# Fitting a Minibinder to a Bacilli Transglycosylase Domain-Containing Protein

The binder covered a largely helical surface of a transglycosylase domain-containing protein from Bacilli, where nonpolar side chains lay beside polar and positively charged ones.

Target sequence: LPILEAAAQGIFGKPAKDLTVPQAAFIAGLPQSPIVYSPYASDGTRKSDEDMVYGVERYQDVLFNMYRASFLTKEEYETYKAYDIKQDFIAPAPVMADTK

Starting binder: SPLSPVAAIVAAILWAVDEAVRENGDLSEETRERLEEWREAARELLEDANIDDEEEREALRELLDRAEERLRRVLRRR

Here is the predicted structure of the unmutated complex.
């Protein structure tokens, strides 16, 4: 619970129960390689779009697997796959450490 | 028929945990511990949620059980 809530608050600024499906899929992909997939560099700054390529790809892999497992309809999958998840990342808090 | 938002969150986490264990034959102990923390967080969210659809609840419970069993095998052996 605490680690999921920390990710939801730190990345999207909301409680875990209020995440959208795209936001949940993004967070679900983090535990395997948090540093690689996180929106924030190790120094706490927001990654550039170029540095986010792996995180975005991981997010899309999670969506595809949910669709393959029948947790998403085809229409939902196509809608979420096209959604730019990067627009939902909140700005890093001043002097605060990254959350994951 | 789309999943409820909470069900989608739980499903995403549990599926990602299951996939990571299945596709990575040599996970570090640190990664295994992180995956278990996330599985447990998903279980807690499922327990606290008011998911109306019985079939959704059952499907998520089954996914939870599968992710738990898969992680148990990896954690006990490695």
């Amino acid at each position: 619970l605490p680690i999921l809530e920390a990710a939801a608050q730190g990345i999207f600024g909301k409680p875990a129960k209020d995440l959208t499906v795209p936001q949940a899929a993004f967070i679900a992909g983090l535990p395997q390689s948090p540093i690689v997939y996180s929106p924030y560099a190790s120094d706490g700054t927001r990654k550039s779009d170029e540095d986010m390529v792996y995180g975005v790809e991981r997010y899309q892999d999670v969506l595809f697997n949910m669709y393959r497992a029948s947790f998403l309809t085809k229409e939902e999958y196509e809608t979420y796959k096209a959604y730019d998840i990067k627009q939902d990342f909140i700005a890093p808090a001043p002097v605060m450490a990254d959350t994951k | 028929s789309p999943l409820s938002p909470v069900a989608a969150i739980v499903a995403a986490i549990l599926w990602a945990v299951d996939e990571a264990v299945r596709e990575n034959g040599d996970l570090s102990e640190e990664t295994r511990e992180r995956l278990e923390e996330w599985r447990e967080a998903a279980r807690e969210l499922l327990e606290d949620a008011n998911i109306d659809d019985e079939e959704e609840r059952e499907a998520l419970r089954e996914l939870l059980d599968r992710a738990e069993e898969r992680l148990r095998r990896v954690l006990r052996r490695r």

The 78-residue binder had three helices. Helix 1 ran across target Ala24, Ala28 and Asn65, helix 2 covered target Ile3 and Pro31, and helix 3 and the opening loop met target Phe71. All structures and outcomes were computed, and none was measured by experiment. Every swap was made in the binder, and each mutant was built from and compared with the running best.

## 1. W15Q

W15Q was expected to enhance affinity and became the running best. In helix 1, Trp15 had rested against target Asn65 and Ala69. Gln15 touched target Ala69 and Phe71, while binder Thr31 reached target Gln32. A smaller, neutral polar side chain may have suited this partly polar spot better.

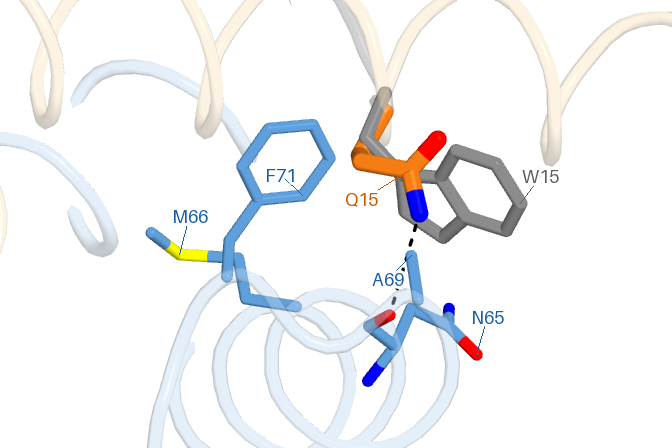
W15Q near target Asn65, Ala69 and Phe71, with the old side chain gray, the new one orange and target residues blue. Dashes in these pictures mark polar contacts in a single prediction; the text counts only contacts that most of the models share.

## 2. W38V

Predicted affinity was lower with W38V. From helix 2, Trp38 had spanned target Ile3, Leu4, Ile27 and Pro31, whereas valine reached only Pro31. The short side chain probably left this hydrophobic patch underfilled, and tryptophan stayed.

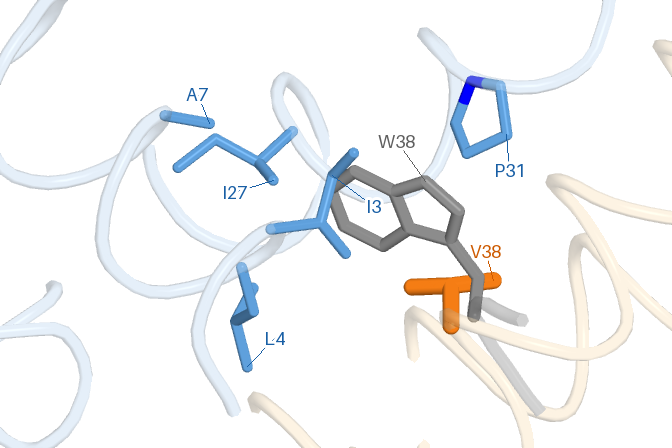
W38V beside target Ile3, Leu4, Ile27 and Pro31.

## 3. E37K

E37K left predicted affinity essentially unchanged and was not kept. Glu37 in helix 2 had only grazed target Ile3, and lysine made no lasting contact, so charge here appeared to matter little.

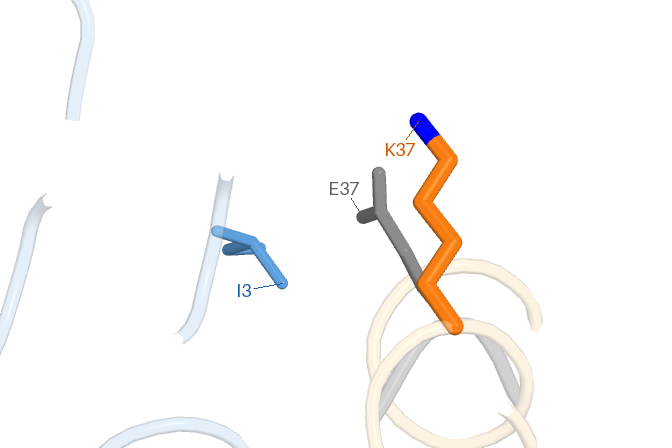
E37K near target Ile3.

## 4. A59L

The A59L mutant scored about level with the running best and was set aside. Both side chains touched target Phe71 from helix 3. Binder Ala41 gained target Leu4, but binder Leu60 lost Phe71, suggesting that the added bulk merely redistributed contacts.

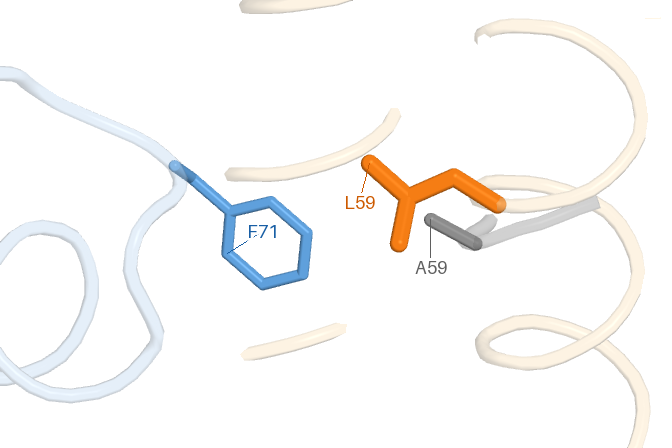
A59L beside target Phe71.

## 5. A16D

A16D was superior by the score and was carried forward. Binder Ala16, in helix 1, had lain against target Ala28; aspartate formed a salt bridge with target Arg58. Binder Glu19 also paired with target Arg68, although binder Trp38 lost target Leu4. An acid plausibly suited this positively charged region.

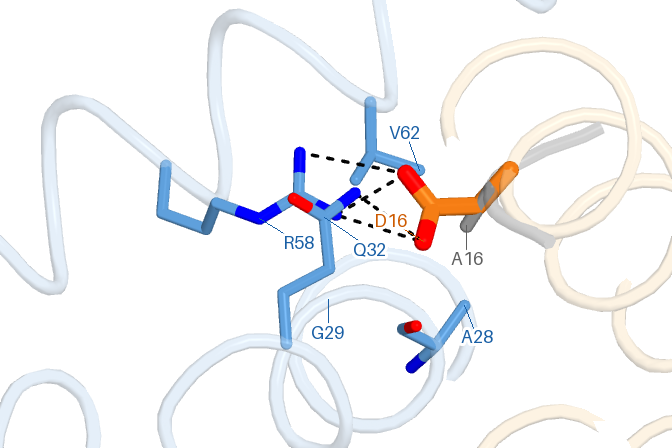
A16D among target Ala28, Gln32, Arg58 and Val62.

## 6. A20T and W38F

Together, A20T and W38F raised predicted affinity, and both joined the running best. In helix 1, Thr20 added a hydrogen bond to the contact alanine had made with target Gln32. Phe38 retained tryptophan's contacts with target Ile3, Ile27, Ala28 and Pro31 and recovered Leu4. Binder Ile9 and Ala12 also gained target Lys17 and Ala24, respectively. Either swap could have helped, since neither was tested alone.

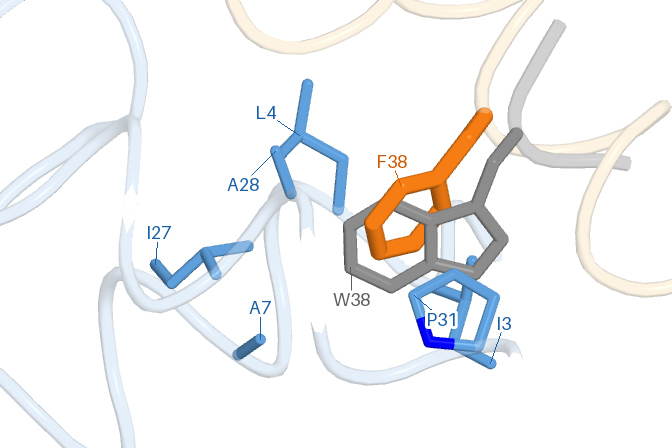
W38F against target Ile3, Leu4, Ile27, Ala28 and Pro31.

## 7. L63V

L63V was expected to reduce affinity and was dropped. Like leucine, Val63 in helix 3 touched target Phe71, and binder Ala59 gained that contact too. These contacts did not explain the decline, though shorter valine may have fitted the ring less snugly.

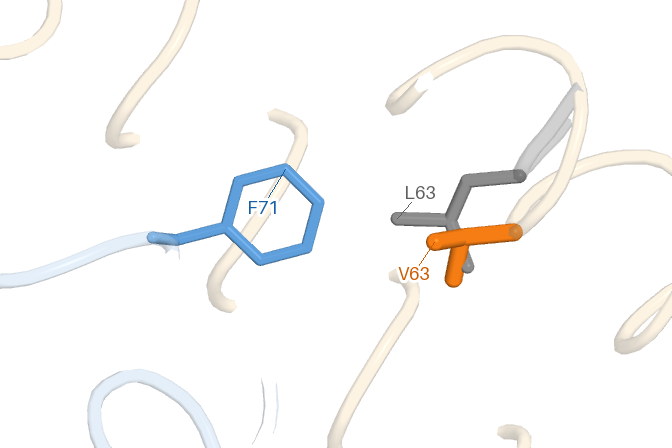
L63V beside target Phe71.

## 8. Q15R

Predicted affinity fell sharply with Q15R, so glutamine remained. Gln15 had touched target Asn65. Arginine kept that contact, hydrogen-bonded to the Asn65 backbone and reached target Ala69, but brought its positive charge near target Arg68. Binder Thr20 also lost its hydrogen bond to target Gln32. Repulsion and this loss probably outweighed the gains.

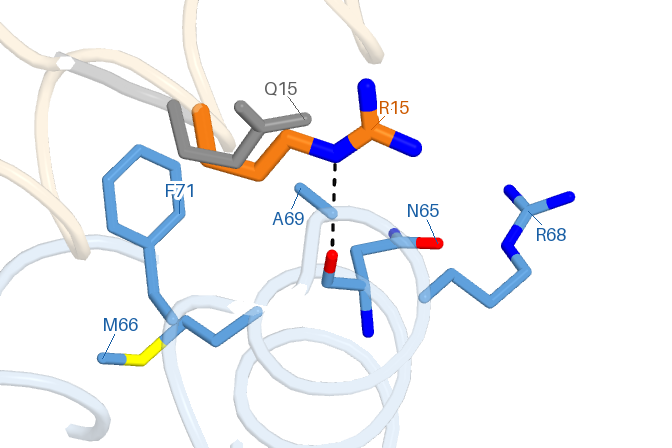
Q15R near target Asn65, Arg68 and Ala69.

## 9. L35F and A41V

The mutant combining L35F and A41V was inferior by the score and was discarded. Both helix 2 positions gained reach: residue 35 from target Pro31 to Gln32 as well, and residue 41 from target Leu4 to Leu1 as well. Binder Asp16 gained target Val62, but binder Ile9, Ala12 and Asp16 lost target Lys17, Ala24 and Ala28, respectively. The combined bulk may have unsettled helix 1.

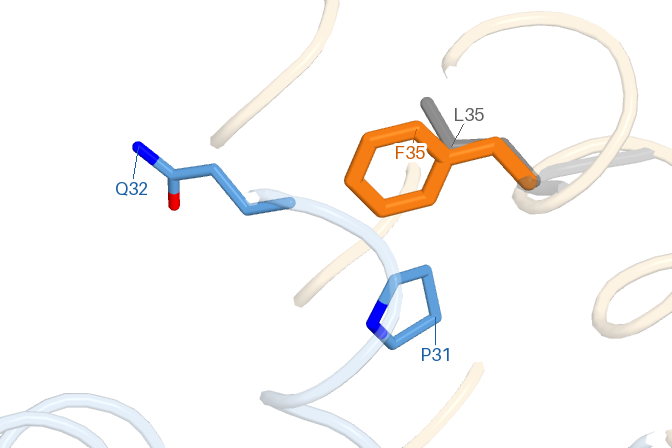
L35F beside target Pro31 and Gln32.

## 10. L3F and L60A

Pairing L3F with L60A gave much lower predicted affinity, and neither was kept. Binder Leu3 in the opening loop and Leu60 in helix 3 had both touched target Phe71. The mutant could not be placed reliably on the target, leaving its contacts and each swap's share unknown.

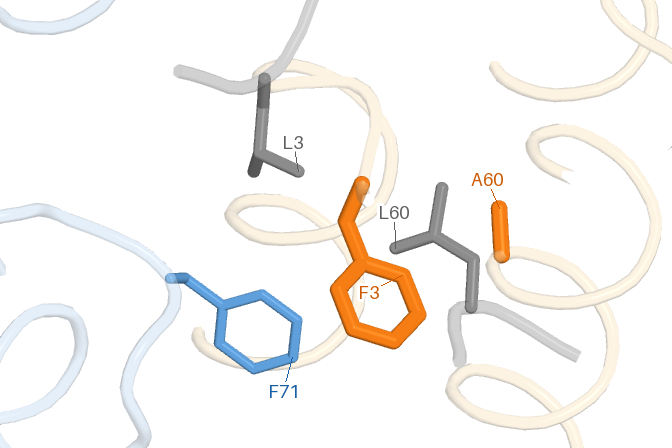
L3F and L60A near target Phe71, with the mutant laid onto the earlier design's pose.

## 11. E19D

With E19D, predicted affinity was higher, and this mutant became the running best. Glu19 in helix 1 had touched target Asn65 and formed a salt bridge with target Arg68; aspartate kept only the Asn65 contact. Losing a salt bridge did not explain the gain, though a shorter, less flexible acid may have been easier to accommodate.

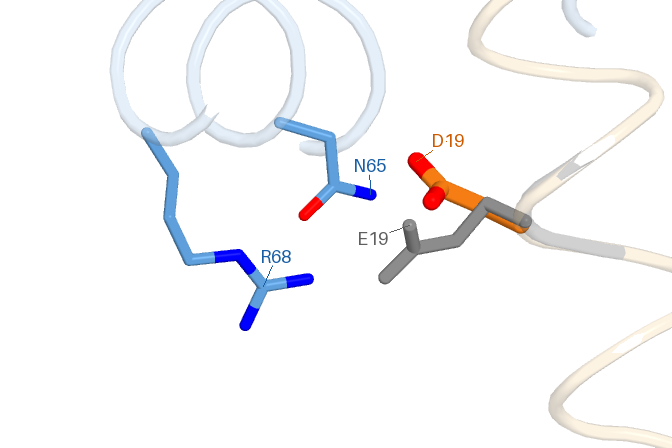
E19D near target Asn65 and Arg68.

## 12. A8L and R32L

A8L with R32L made no appreciable difference to predicted affinity, and neither was retained. In helix 1, Ala8 had brushed target Val21 and Met66, while leucine settled against target Val21 and Phe71. Binder position 32, in helix 2, made no stable contact either way. Binder Pro2 lost target Glu76, perhaps offsetting the new packing.

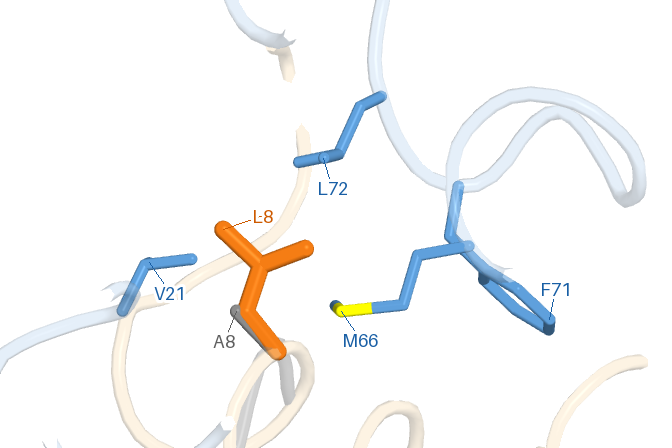
A8L among target Val21, Met66 and Phe71.

## 13. L3I

By the score, L3I was comparable to the running best, which stood. The loop residue still touched target Phe71, and its backbone now hydrogen-bonded to target Glu76. Binder Gln15 and Ala59 gained target Asn65 and Phe71, respectively, while binder Pro2 lost Glu76. Either aliphatic isomer seemed to suit the ring.

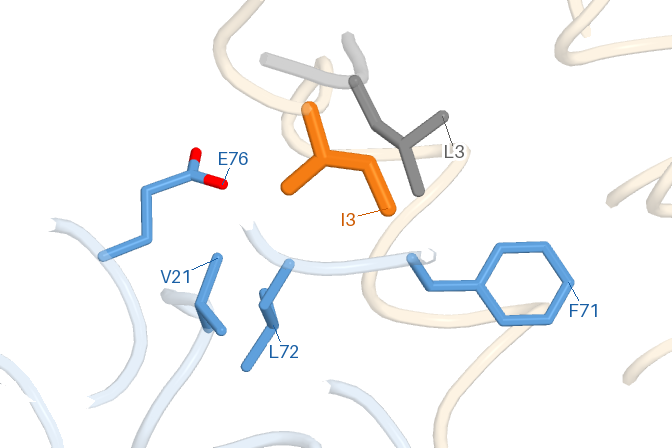
L3I near target Phe71 and Glu76.

## 14. P5Q

P5Q was expected to reduce affinity greatly and was rejected. Pro5, early in helix 1, had made no persistent target contact. Glutamine hydrogen-bonded to the backbone of target Ala16, but the binder shifted, and its Pro2, Leu3 and Ile9 lost target Glu76, Phe71 and Leu19, respectively. Proline's rigidity may have held this end in position.

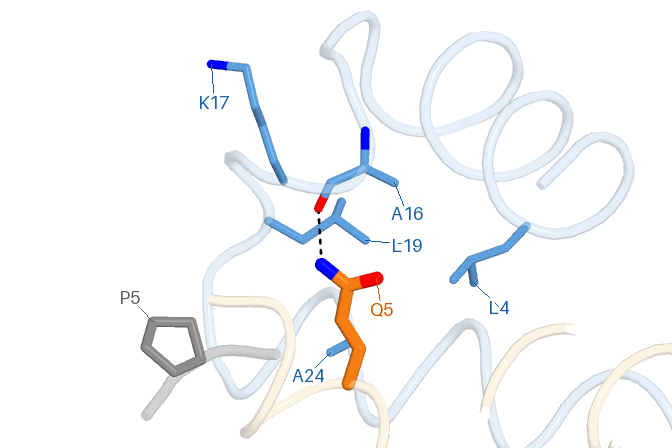
P5Q near target Ala16, Lys17 and Leu19, with the old binder laid onto the new pose.

## 15. L35Y

L35Y lowered predicted affinity, so leucine stayed. Tyrosine kept leucine's contact with target Pro31, reached target Gln32 and hydrogen-bonded to target Arg58. Binder Ile13 replaced Asp16 against target Ala28, binder Thr20 lost its hydrogen bond to Gln32, and binder Pro2 lost target Glu76. As in the Phe35 mutant, an aromatic ring may have crowded helix 1.

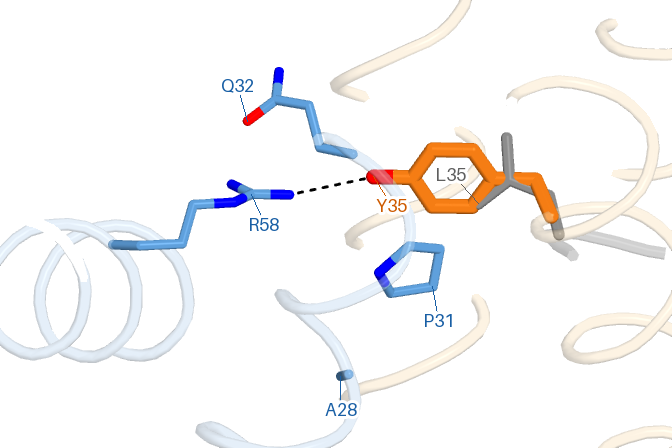
L35Y among target Pro31, Gln32 and Arg58.

## 16. P5Q and L35Y

Combined, P5Q and L35Y were far inferior by the score and were not adopted. Gln5 touched target Ala16 and Ala24 and bonded to the Ala16 backbone, while Tyr35 kept target Pro31 and again bonded to target Arg58. The binder shifted, gaining contacts through its Ser1, Ala7 and Ala11 but losing those lost with P5Q alone. That resemblance suggested P5Q drove the shift.

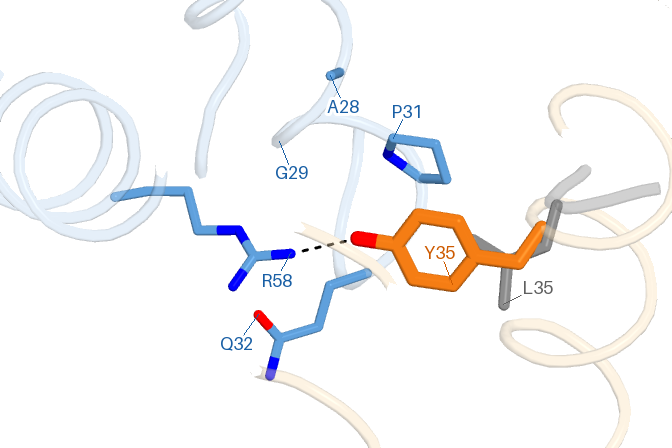
L35Y in the double mutant, near target Pro31, Gln32 and Arg58.

## 17. A12S

Predicted affinity was much lower with A12S, and alanine was retained. In helix 1, Ala12 had nestled against target Ala24 and Met66. Serine kept Met66 and hydrogen-bonded to the Ala24 backbone; binder Ile13 gained target Ala28, and binder Pro2 lost target Glu76. The bond probably failed to repay the cost of burying a hydroxyl among nonpolar groups.

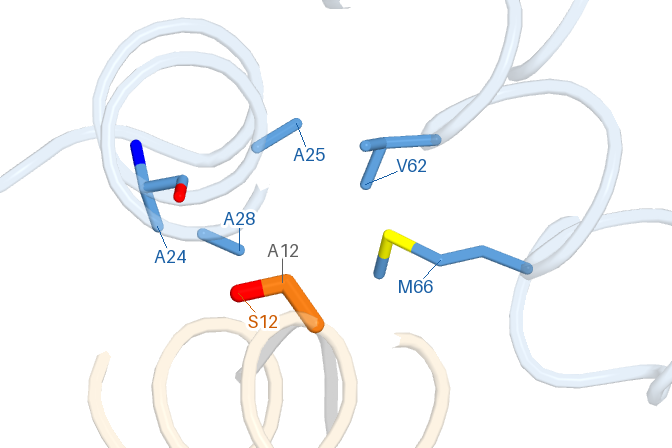
A12S among target Ala24, Ala28 and Met66.

## What the target wants from a binder

The best design was mutant 11, carrying W15Q, A16D, E19D, A20T and W38F. Its modelled interface was confident, and its predicted affinity was far higher than at the start.

Final binder: SPLSPVAAIVAAILQDVDDTVRENGDLSEETRERLEEFREAARELLEDANIDDEEEREALRELLDRAEERLRRVLRRR

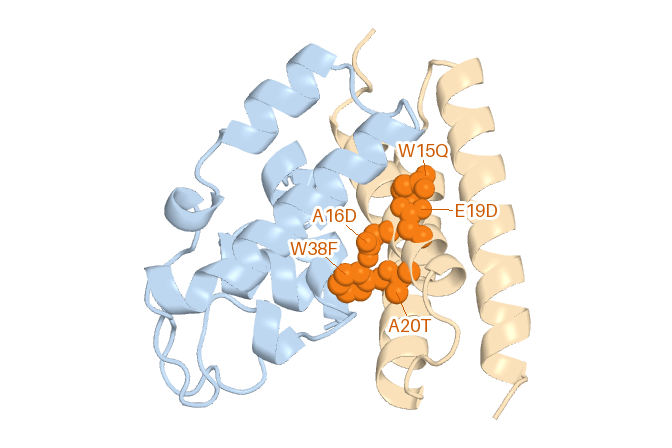
The final complex, with the target pale blue, the binder pale orange and the changed side chains as orange spheres.

The predictions favored a nonpolar core: small Ala12 against target Ala24 and Met66, and an aromatic residue at binder position 38 over target Ile3, Leu4, Ile27 and Pro31. Binder Ile9 lay against target Leu19 and Ala24. Target Phe71 was suited by leucine at binder position 63 and leucine or isoleucine at position 3.

Along the polar side, they favored neutral Gln15, the short acid Asp19, and Asp16 opposite target Arg58. Binder Thr20 bonded to target Gln32, though its benefit was never separated from that of Phe38.

They disfavored a positive charge at binder position 15 near target Arg68, a hydroxyl at 12, valine at 38 or 63, glutamine in place of Pro5, and tyrosine, perhaps any aromatic, in place of Leu35. New hydrogen bonds did not raise predicted affinity when the surrounding fit was disturbed.